# Editing a nanobody against the phosphodiesterase CpdA

The target is CpdA, a 3',5'-cyclic adenosine monophosphate phosphodiesterase from Pseudomonadota.

Target sequence: MPGFIQITDAHIVSPGALAYSRSDTAEALRRAVETINAKLPHWGGIDCAIVTGDLTDHGTPEEYAHFLSIMDELALPWLAIPGNHDQRDPMRKALAGASWLPDAGPLHWVRDFGPFSVIGLDTLLEGAHHGMLCDAGMAFLDTTLSAIGDQPAIVATHHPYIHTGIPAMDADNLRNGAGVIARLEAHPGPVRMVSGHVHRAVAGQLGRVTCQISPATCHAVLTDHRAGLDPHLVLEPGAVTLHRWVEQPGAGLVSDVIPTGIFPGPWPFED

Starting nanobody, numbered sequentially rather than by an antibody scheme: QVQLVESGGGLVQPGRSLRLSCAASGYSRPIRRMAWYRQAPGKQRELVASITSKGYTNYADSVKGRFTISRDNGKNTVYLQMNSLKPEDTAVYYCNVRNGRYWGQGTQVTVSS

A model of the two together, with the target as the first chain:
């Protein structure tokens, strides 16, 4: 069964530093990599990981080198799109030579898994917290959806379009995401949108489009629905999301949030 | 600069075995994940197997049970033991490190009667 692991919002800082004086984001990413590597035999044929943005906290070359030093131990190949904390030029330079990486411009790509395709869309508007998909990105989406015919389509973005109820995060979502949803609604095959940014497991539905936000490998954003507040971080356990295609009737893409770390067990359901 | 030298390709009959090797050089630290990819004519390059410095492995479903990846961390050399070869295993096999950043030149494996 083909599938991928979504890794998101690693927020890697300089070696030895803590994000916001509290969050050891590098150790959290190491824990995620170890969790994936140890559990791969349990999951079967996972094709790759997809990093859905905010690889780094500030987009510096040093931070990308630090991110890569950790990801180099991941047993899976991986692809990435940037988030609002990333910078395109340092990211492209750090990832130079990767077969999926476009030579220039936004970091859009498509990956064929057989039963479905994933379309990575670069929603980074440099200098802004919110996301935007430029006209070239909308054209890329149009061309790619046409080329895959009736195949199931998964769009991956850093910025989600759904509203989570956390006002500060919703204000900084994918502001022109209505265009993405409209294109997915028009696609003849099954559709899904997967995202990061919010550092929480959130699911919603926009028409026939299932929208799913993956938790971060590091700290979470506190679920707080009160207006006018800045977001707050909470050191909840990090996670990754396992997405795999289930070929059974009435199935399709199944998504499973996997907490990272070592937990007591596993034990059989026996006394 | 990292350099990758592959060897062990060739022409073999179905059901036979080959062993590929790839030596990595030009770095000051052990290479972490090392991988084998393959590309058949008219197809995209696909992952065959990978192994991390801690020994975690991952295999494509099409080769699981027939192929075995291993490594010598002291030499930063990765091996692919390919047993029970089939005509559909015919491809150019590439060694890869750093998630697609560095590639070897490729070695041809041809399985035909």
């Amino acid at each position: 069964m083909p599938g991928f692991i979504q890794i998101t919002d690693a927020h890697i800082v300089s070696p030895g530093a803590l994000a916001y004086s509290r969050s050891d984001t590098a150790e959290a990413l190491r824990r995620a990599v170890e969790t994936i590597n140890a559990k791969l035999p349990h999951w079967g044929g996972i094709d790759c990981a997809i990093v859905t943005g905010d690889l780094t906290d500030h987009g510096t070359p040093e931070e990308y080198a630090h991110f890569l030093s950790i990801m180099d131990e991941l047993a899976l190949p991986w692809l990435a799109i940037p988030g609002n904390h990333d910078q395109r030029d340092p990211m492209r330079k750090a990832l130079a030579g990767a077969s999926w990486l476009p030579d220039a411009g936004p970091l859009h790509w498509v990956r064929d898994f057989g039963p479905f395709s994933v379309i990575g869309l670069d929603t980074l508007l440099e200098g802004a917290h919110h996301g935007m998909l430029c006209d070239a990105g909308m054209a890329f989406l149009d061309t790619t959806l046409s080329a895959i015919g009736d195949q199931p389509a998964i769009v991956a973005t850093h910025h989600p379009y759904i509203h989570t109820g956390i006002p500060a995060m919703d204000a900084d979502n994918l502001r022109n995401g209505a265009g993405v949803i409209a294109r997915l609604e028009a696609h003849p095959g099954p559709v899904r949108m997967v995202s990061g940014h919010v550092h929480r497991a959130v699911a919603g539905q926009l028409g026939r489009v299932t929208c799913q936000i993956s938790p971060a490998t590091c700290h979470a954003v506190l679920t707080d629905h009160r207006a006018g507040l800045d977001p707050h971080l909470v050191l909840e356990p990090g996670a990754v999301t396992l997405h795999r295609w289930v070929e059974q009737p009435g199935a399709g893409l199944v998504s499973d949030v996997i907490p990272t770390g070592i937990f007591p067990g596993p034990w059989p359901f026996e006394d | 600069q990292v350099q990758l030298v592959e060897s062990g390709g060739g022409l073999v009959q179905p059901g036979r075995s080959l062993r590929l090797s790839c030596a990595a050089s030009g770095y000051s630290r052990p290479i972490r994940r090392m991988a084998w990819y393959r590309q058949a004519p008219g197809k995209q390059r696909e992952l065959v197997a990978s192994i991390t410095s801690k020994g975690y492995t991952n295999y494509a479903d099409s080769v699981k049970g027939r192929f075995t990846i291993s490594r010598d961390n002291g030499k930063n050399t990765v091996y692919l033991q390919m047993n029970s070869l089939k005509p559909e295993d015919t491809a150019v096999y590439y060694c890869n490190v750093r998630n697609g950043r560095y590639w070897g030149q490729g070695t041809q494996v041809t399985v035909s009667s």

All structures and outcomes here are computed predictions of the interface, and none was measured in a lab.

## Step 1: T52→R

The nanobody's T52, in CDR2, hydrogen-bonded to the target's E73 and rested against E73 and A75. With the starting design as the incumbent, replacing it with arginine sharply lowered predicted affinity, and the edit was dropped.

The variant had no reliable pose. An arginine beside a glutamate can look attractive, but this snug spot probably had no room for so long a side chain.

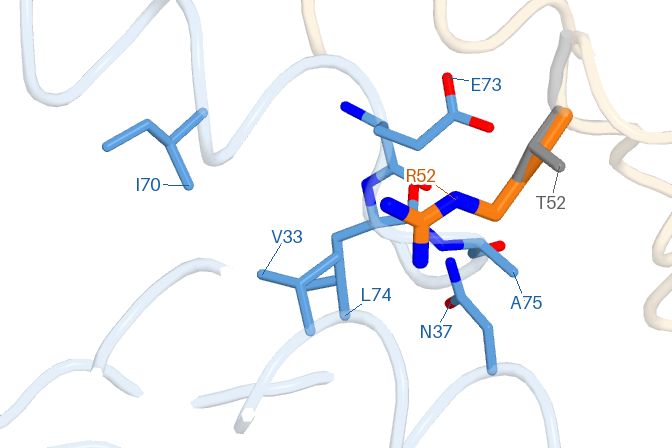
T52→R overlaid on the earlier pose near target N37, E73 and A75, with the old side chain gray, the new one orange and target residues blue. Only one of the repeated predictions is pictured each time, with dashes for its possible hydrogen bonds; the description keeps to bonds found in a majority of the models.

## Step 2: N58→Y and G100→L

In CDR2, N58 lay against the target's L40, while G100 in CDR3 only grazed the target's G97 and A98. The double variant was expected to bind more strongly than the incumbent, and it took over that role.

Y58 kept the L40 contact and added a hydrogen bond to the backbone of target I46. L100 settled against target P77, while the nanobody's R33 lost its bond to the L74 backbone. Both larger side chains plausibly covered more nonpolar surface, though this step could not divide the credit.

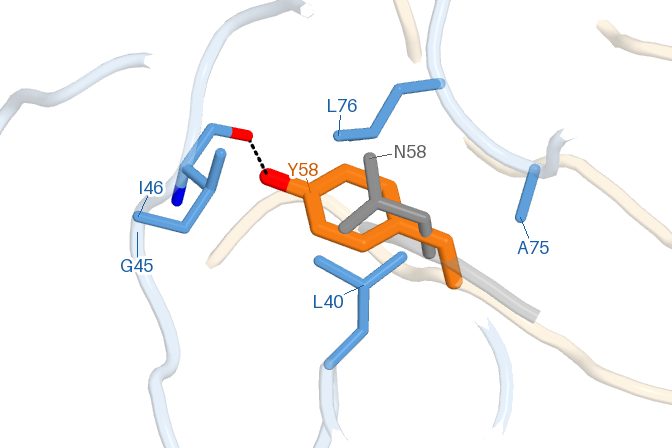
N58→Y with target L40, G45, I46, A75 and L76.

## Step 3: N99→I

N99 in CDR3 leaned on the target's W78 and hydrogen-bonded to its backbone. The sequence with isoleucine here was predicted to bind far more loosely, so the incumbent stayed.

No trustworthy pose emerged. Isoleucine is a reasonable neighbor for tryptophan, but its side chain cannot hydrogen-bond, and the amide's grip on the target backbone may have been what positioned the loop.

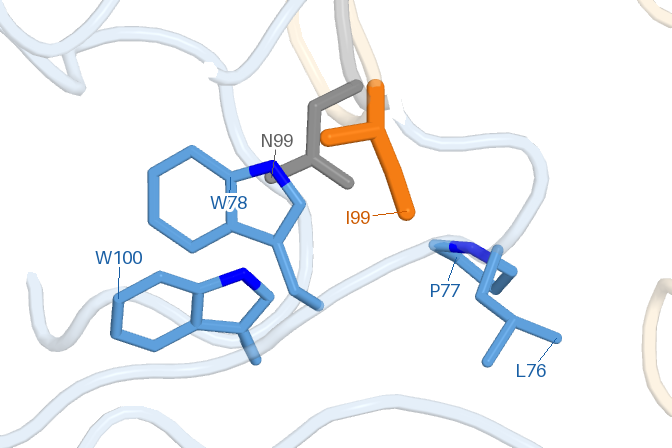
N99→I overlaid on the earlier pose, with target L76, P77, W78 and W100.

## Step 4: Y56→D and Y58→R

Y56 in CDR2 hydrogen-bonded to the target's E34 and lay across the helix residues E34, N37 and A38. Y58 touched target L40 and bonded to the I46 backbone. Replacing both cut modelled affinity far below the incumbent's, and the pair was discarded.

The complex could not be placed with confidence. Aspartate might have been repelled by E34, and arginine might have been a poor match for L40. Either lost ring could also have been responsible.

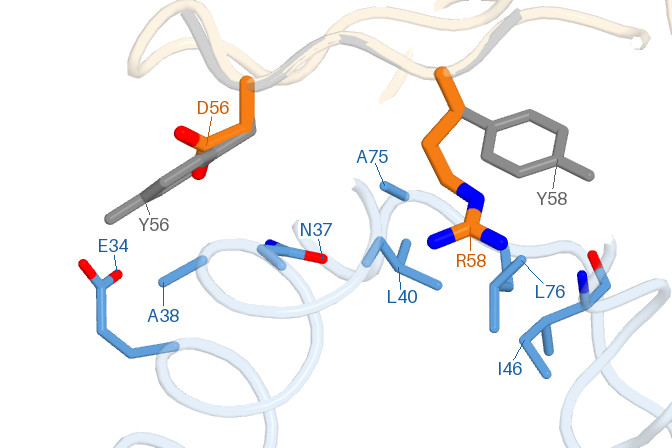
Y56→D and Y58→R overlaid on the earlier pose, with target E34, N37, A38, L40 and I46.

## Step 5: R98→H

R98 in CDR3 formed a salt bridge with the target's D72. The histidine variant showed stronger predicted binding and became the incumbent.

H98 made no consistent contact with the target, so the contacts did not explain the gain. One possibility is that the nanobody's many nearby arginines made this charge redundant.

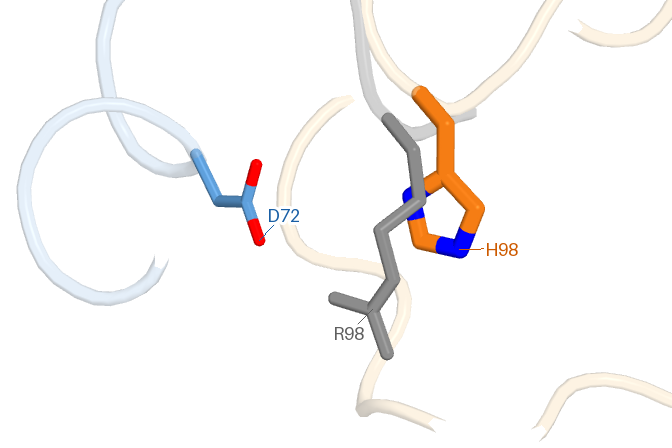
R98→H with target D72.

## Step 6: K54→H

K54 in CDR2 made a salt bridge to the target's E34, touched target E73 and bonded to it through its own backbone. With histidine, the nanobody was predicted to bind about as tightly as before, and the incumbent kept its lysine.

H54 gave up the bridge, retained the E73 contacts and added a side-chain hydrogen bond to E73. The new bond may have offset the loss, or the bridge may have been worth little, as is common for exposed ones.

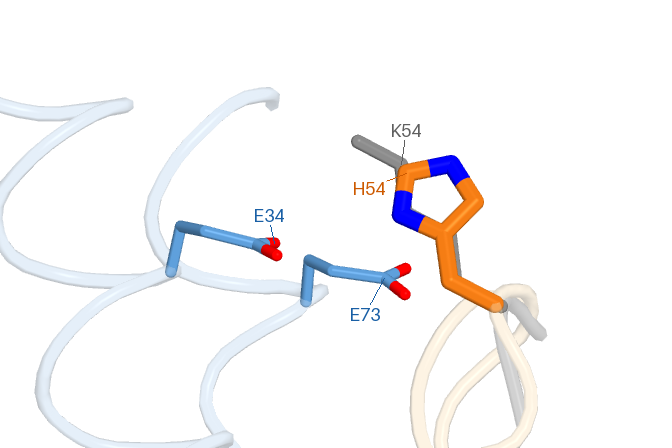
K54→H with target E34 and E73.

## Step 7: R33→N

R33 in CDR1 stretched along the target's A75, L76 and P77. It hydrogen-bonded to the A75 backbone and shared a backbone-to-backbone bond with target D72. Asparagine raised predicted affinity over the incumbent and was carried forward.

N33 preserved the D72 bond, nestled against target E73 and L74, and bonded to the L74 backbone. Its neighbors shifted too. The nanobody's T52 and H98 gained contact with target N37 and D72, respectively, and N99 bonded to the M71 backbone. Meanwhile, the nanobody's R29 lost a salt bridge with D72, T52 its bond to E73, and K54 its packing on E73. The shorter side chain likely let the loops seat more comfortably against the target backbone.

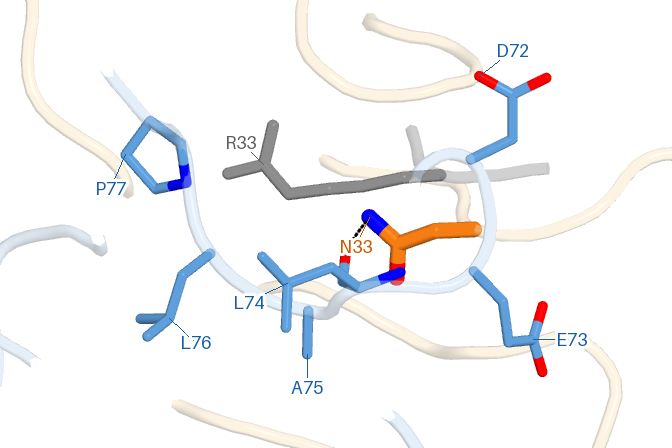
R33→N with target residues D72 through P77.

## Step 8: Y56→H

Y56 still covered the target's E34, N37 and A38, with a hydrogen bond to E34. The histidine variant was expected to bind on par with the incumbent, and tyrosine was retained.

H56 lay against N37 and A38 but no longer engaged E34. This suggested that a flat ring on the helix mattered more than the bond to the glutamate.

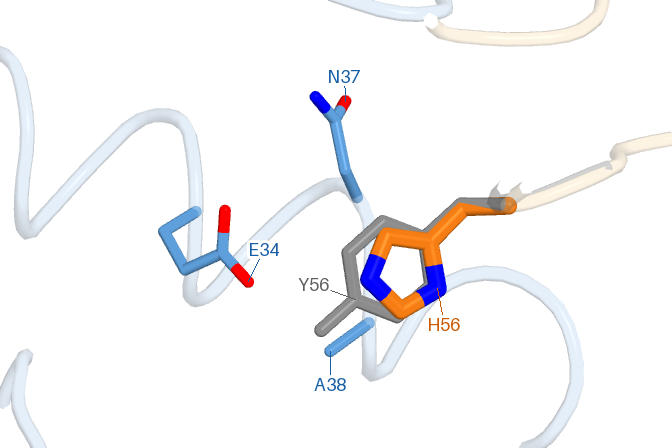
Y56→H with target E34, N37 and A38.

## Step 9: Y58→V

By now Y58 rested on the target's L40 and L76 and hydrogen-bonded to the backbone of G45 and I46. The valine-containing sequence bound much more loosely in the prediction and was set aside.

V58 touched only target A75. The nanobody's N33 also lost its packing on target L74, and T52 lost its packing on N37. Being hydrophobic was apparently not enough, since valine has neither the reach to span the leucines nor a hydroxyl for the backbone beyond.

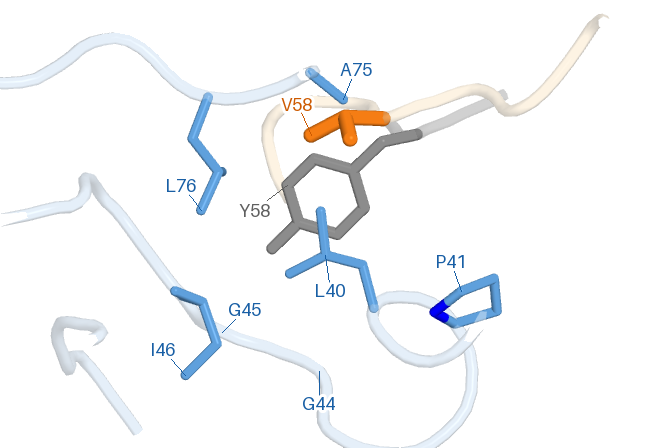
Y58→V with target L40, G45, I46, A75 and L76.

## Step 10: Y56→F and Y58→G

These replacements removed the Y56 hydroxyl, which bonded to target E34, and the whole Y58 side chain, which joined target L40 and L76 to the G45–I46 backbone. Predicted affinity fell steeply from the incumbent's level, and neither edit was kept.

There was no dependable pose to inspect. Glycine was the likelier cause, given that step 8 had tolerated losing the E34 bond and step 9 had not tolerated a smaller residue 58. Phenylalanine was never tested alone, however.

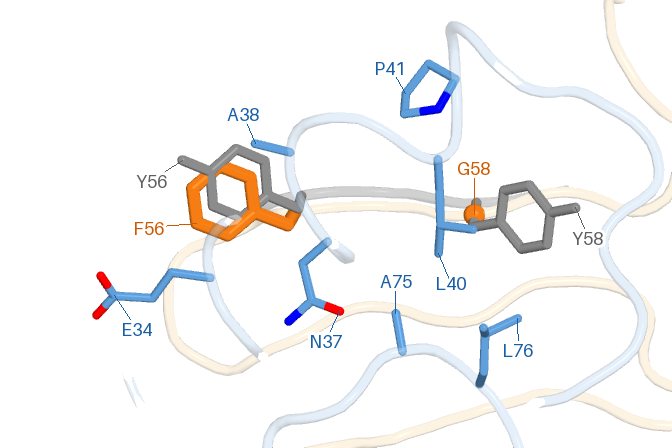
Y56→F and Y58→G with target E34, N37, A38, L40 and L76.

## Step 11: R29→G and R32→K

Both positions are in CDR1. R29 no longer had a persistent partner on the target, while R32 lay against target D72 and E73. The variant was predicted to bind more strongly and became the new incumbent.

G29 also stayed clear of the target. K32 kept both acidic neighbors and added a hydrogen bond to the backbone of target S69, although the nanobody's K54 lost its backbone bond to E73. Lysine may have fitted better, or glycine may have relaxed the loop, and the two effects could not be separated.

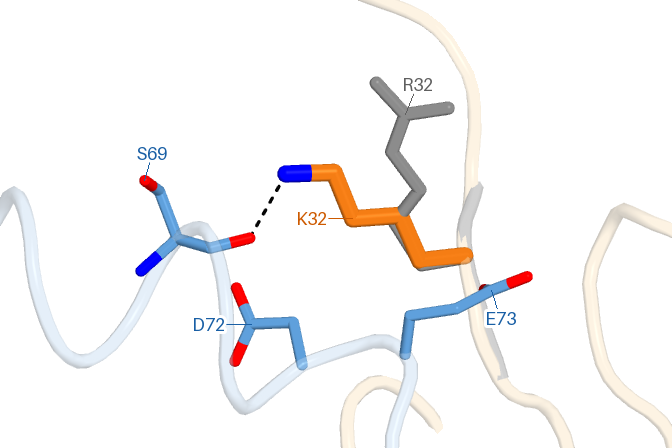
R32→K with target S69, D72 and E73.

## Step 12: R101→D

R101 in CDR3, which had bonded to the target's A94 backbone in the starting design, now formed a salt bridge with target D72. The aspartate version was modelled as binding far more loosely and was rejected.

D101 sat against target G97, A98 and S99, with a backbone-to-backbone bond to G97. The nanobody's T52 regained its bond to E73, but N33 lost its packing on E73 and L74 and a backbone bond to E73. Losing the bridge, perhaps compounded by repulsion from D72, seemed to shift CDR3 and unsettle CDR1.

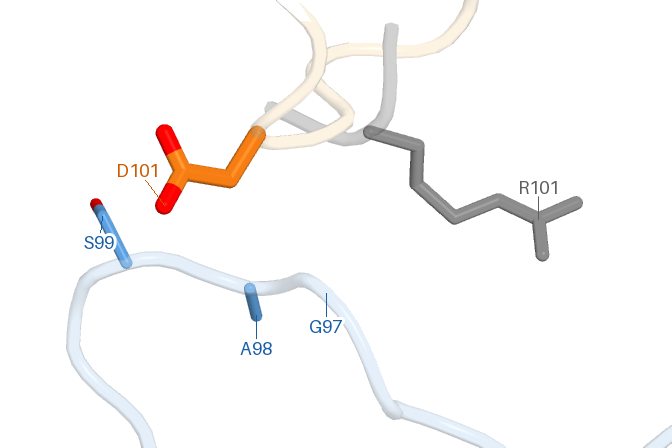
R101→D with target G97, A98 and S99, the old binder overlaid on the new pose.

## Step 13: S53→N

S53 in CDR2 held the target's E73 by hydrogen bonds from both its backbone and its hydroxyl. Asparagine lowered predicted affinity relative to the incumbent, so serine stayed.

N53 scarcely reached E73, and the nanobody's N33 lost its backbone bond to the same glutamate. A short hydroxyl and its own backbone NH can cradle a carboxylate, a geometry the longer amide probably could not reproduce.

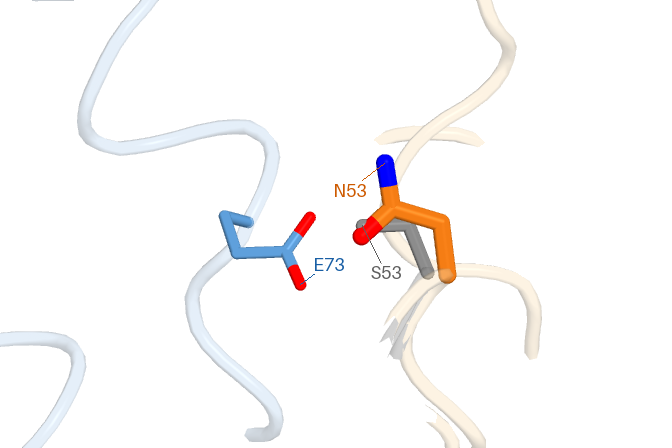
S53→N with target E73.

## Step 14: Y58→S

Y58 continued to cover target L40 and L76 and bond to the G45–I46 backbone. The serine variant was expected to bind more weakly than the incumbent and was not adopted.

S58 only brushed L40, and the nanobody's framework residue Y37 lost contact with target P77. A hydroxyl was evidently of little use without the ring to carry it into place. The contacts did not explain why the predicted loss was milder than with valine.

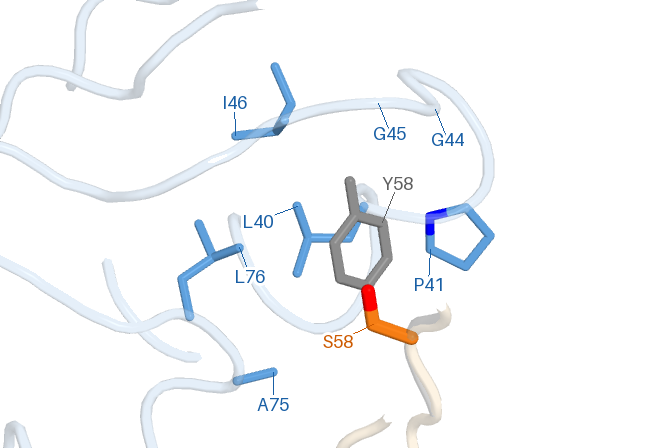
Y58→S with target L40, G45, I46 and L76.

## Step 15: R101→N

This replacement put a neutral amide in place of R101, the salt-bridge partner of target D72. The resulting sequence was predicted to bind far more loosely, leaving the incumbent unchanged.

The variant yielded no convincing pose. Because a neutral residue also fared badly, repulsion alone was an unlikely explanation for step 12. Arginine's reach and positive charge were probably what counted.

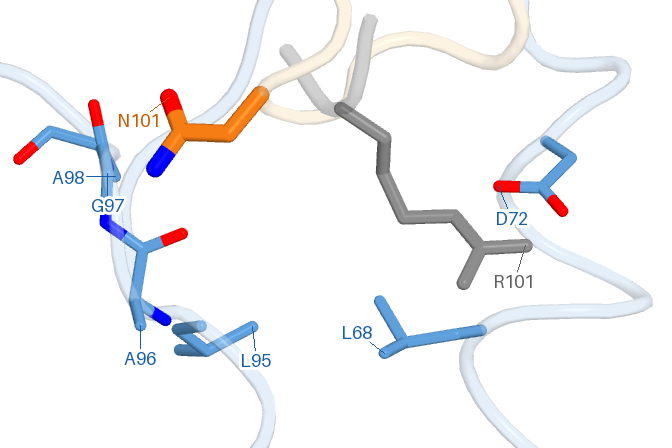
R101→N overlaid on the earlier pose, with target L68, D72, G97 and A98.

## Step 16: Y58→N and H98→N

Y58 spanned target L40, L76 and the G45–I46 backbone, and H98 rested on target D72. Putting asparagine at both positions greatly reduced predicted affinity against the incumbent, and the pair was dropped.

N98 still touched D72. N58 kept L40 but bonded to the target's A75 backbone instead, while the nanobody's D61 picked up the G45 backbone. The nanobody's N33 lost its backbone bond to E73 and its packing on L74, and S50 lost its packing on A75. The missing tyrosine would fit the other results at 58, but a contribution from N98 could not be excluded.

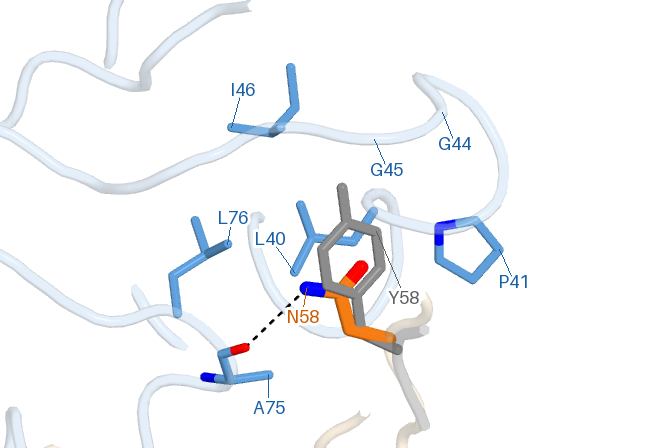
Y58→N with target L40, G45, I46, A75 and L76.

## The best design

The incumbent from step 11 was the best overall, carrying R29→G, R32→K, R33→N, N58→Y, R98→H and G100→L. Its modelled interface was confident, and its predicted binding was far stronger than the starting nanobody's.

Final sequence: QVQLVESGGGLVQPGRSLRLSCAASGYSGPIKNMAWYRQAPGKQRELVASITSKGYTYYADSVKGRFTISRDNGKNTVYLQMNSLKPEDTAVYYCNVHNLRYWGQGTQVTVSS

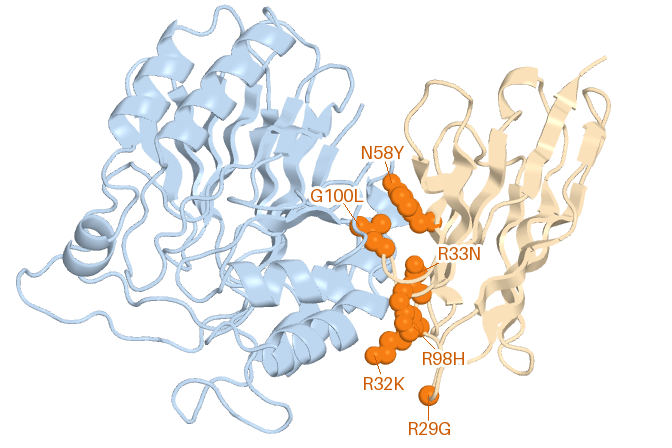
The whole final complex, with the target pale blue, the nanobody pale orange and the side chains that differ from the start as orange spheres.

## What CpdA wants from a binder

The predictions favored a close fit to the target's stretch from D72 to W78, much of it through hydrogen bonds to the target backbone. Compact polar side chains suited this role: N33 at D72 through L74, S50 at A75, S53 at E73, and N99 at M71 and L74, with T52 tucked against N37, E73 and A75.

Around that center, they favored rings and nonpolar packing. Tyrosine at 58 covered target L40 and L76 while reaching the G45–I46 backbone. Tyrosine or histidine at 56 lay on the helix at N37 and A38. In the final model, L100 joined N99 against target W78, and framework residues Y37 and L47 rested on P77.

Positive charge was favored selectively. R101 opposite target D72 appeared important and K32 fitted beside D72 and E73, but the salt bridge from 54 was replaceable, and 33 and 98 did better without arginine. The predictions argued against crowding 52, lengthening 53, shrinking 58, trading the amide at 99 for a hydrophobic group, or putting a short neutral or acidic residue at 101.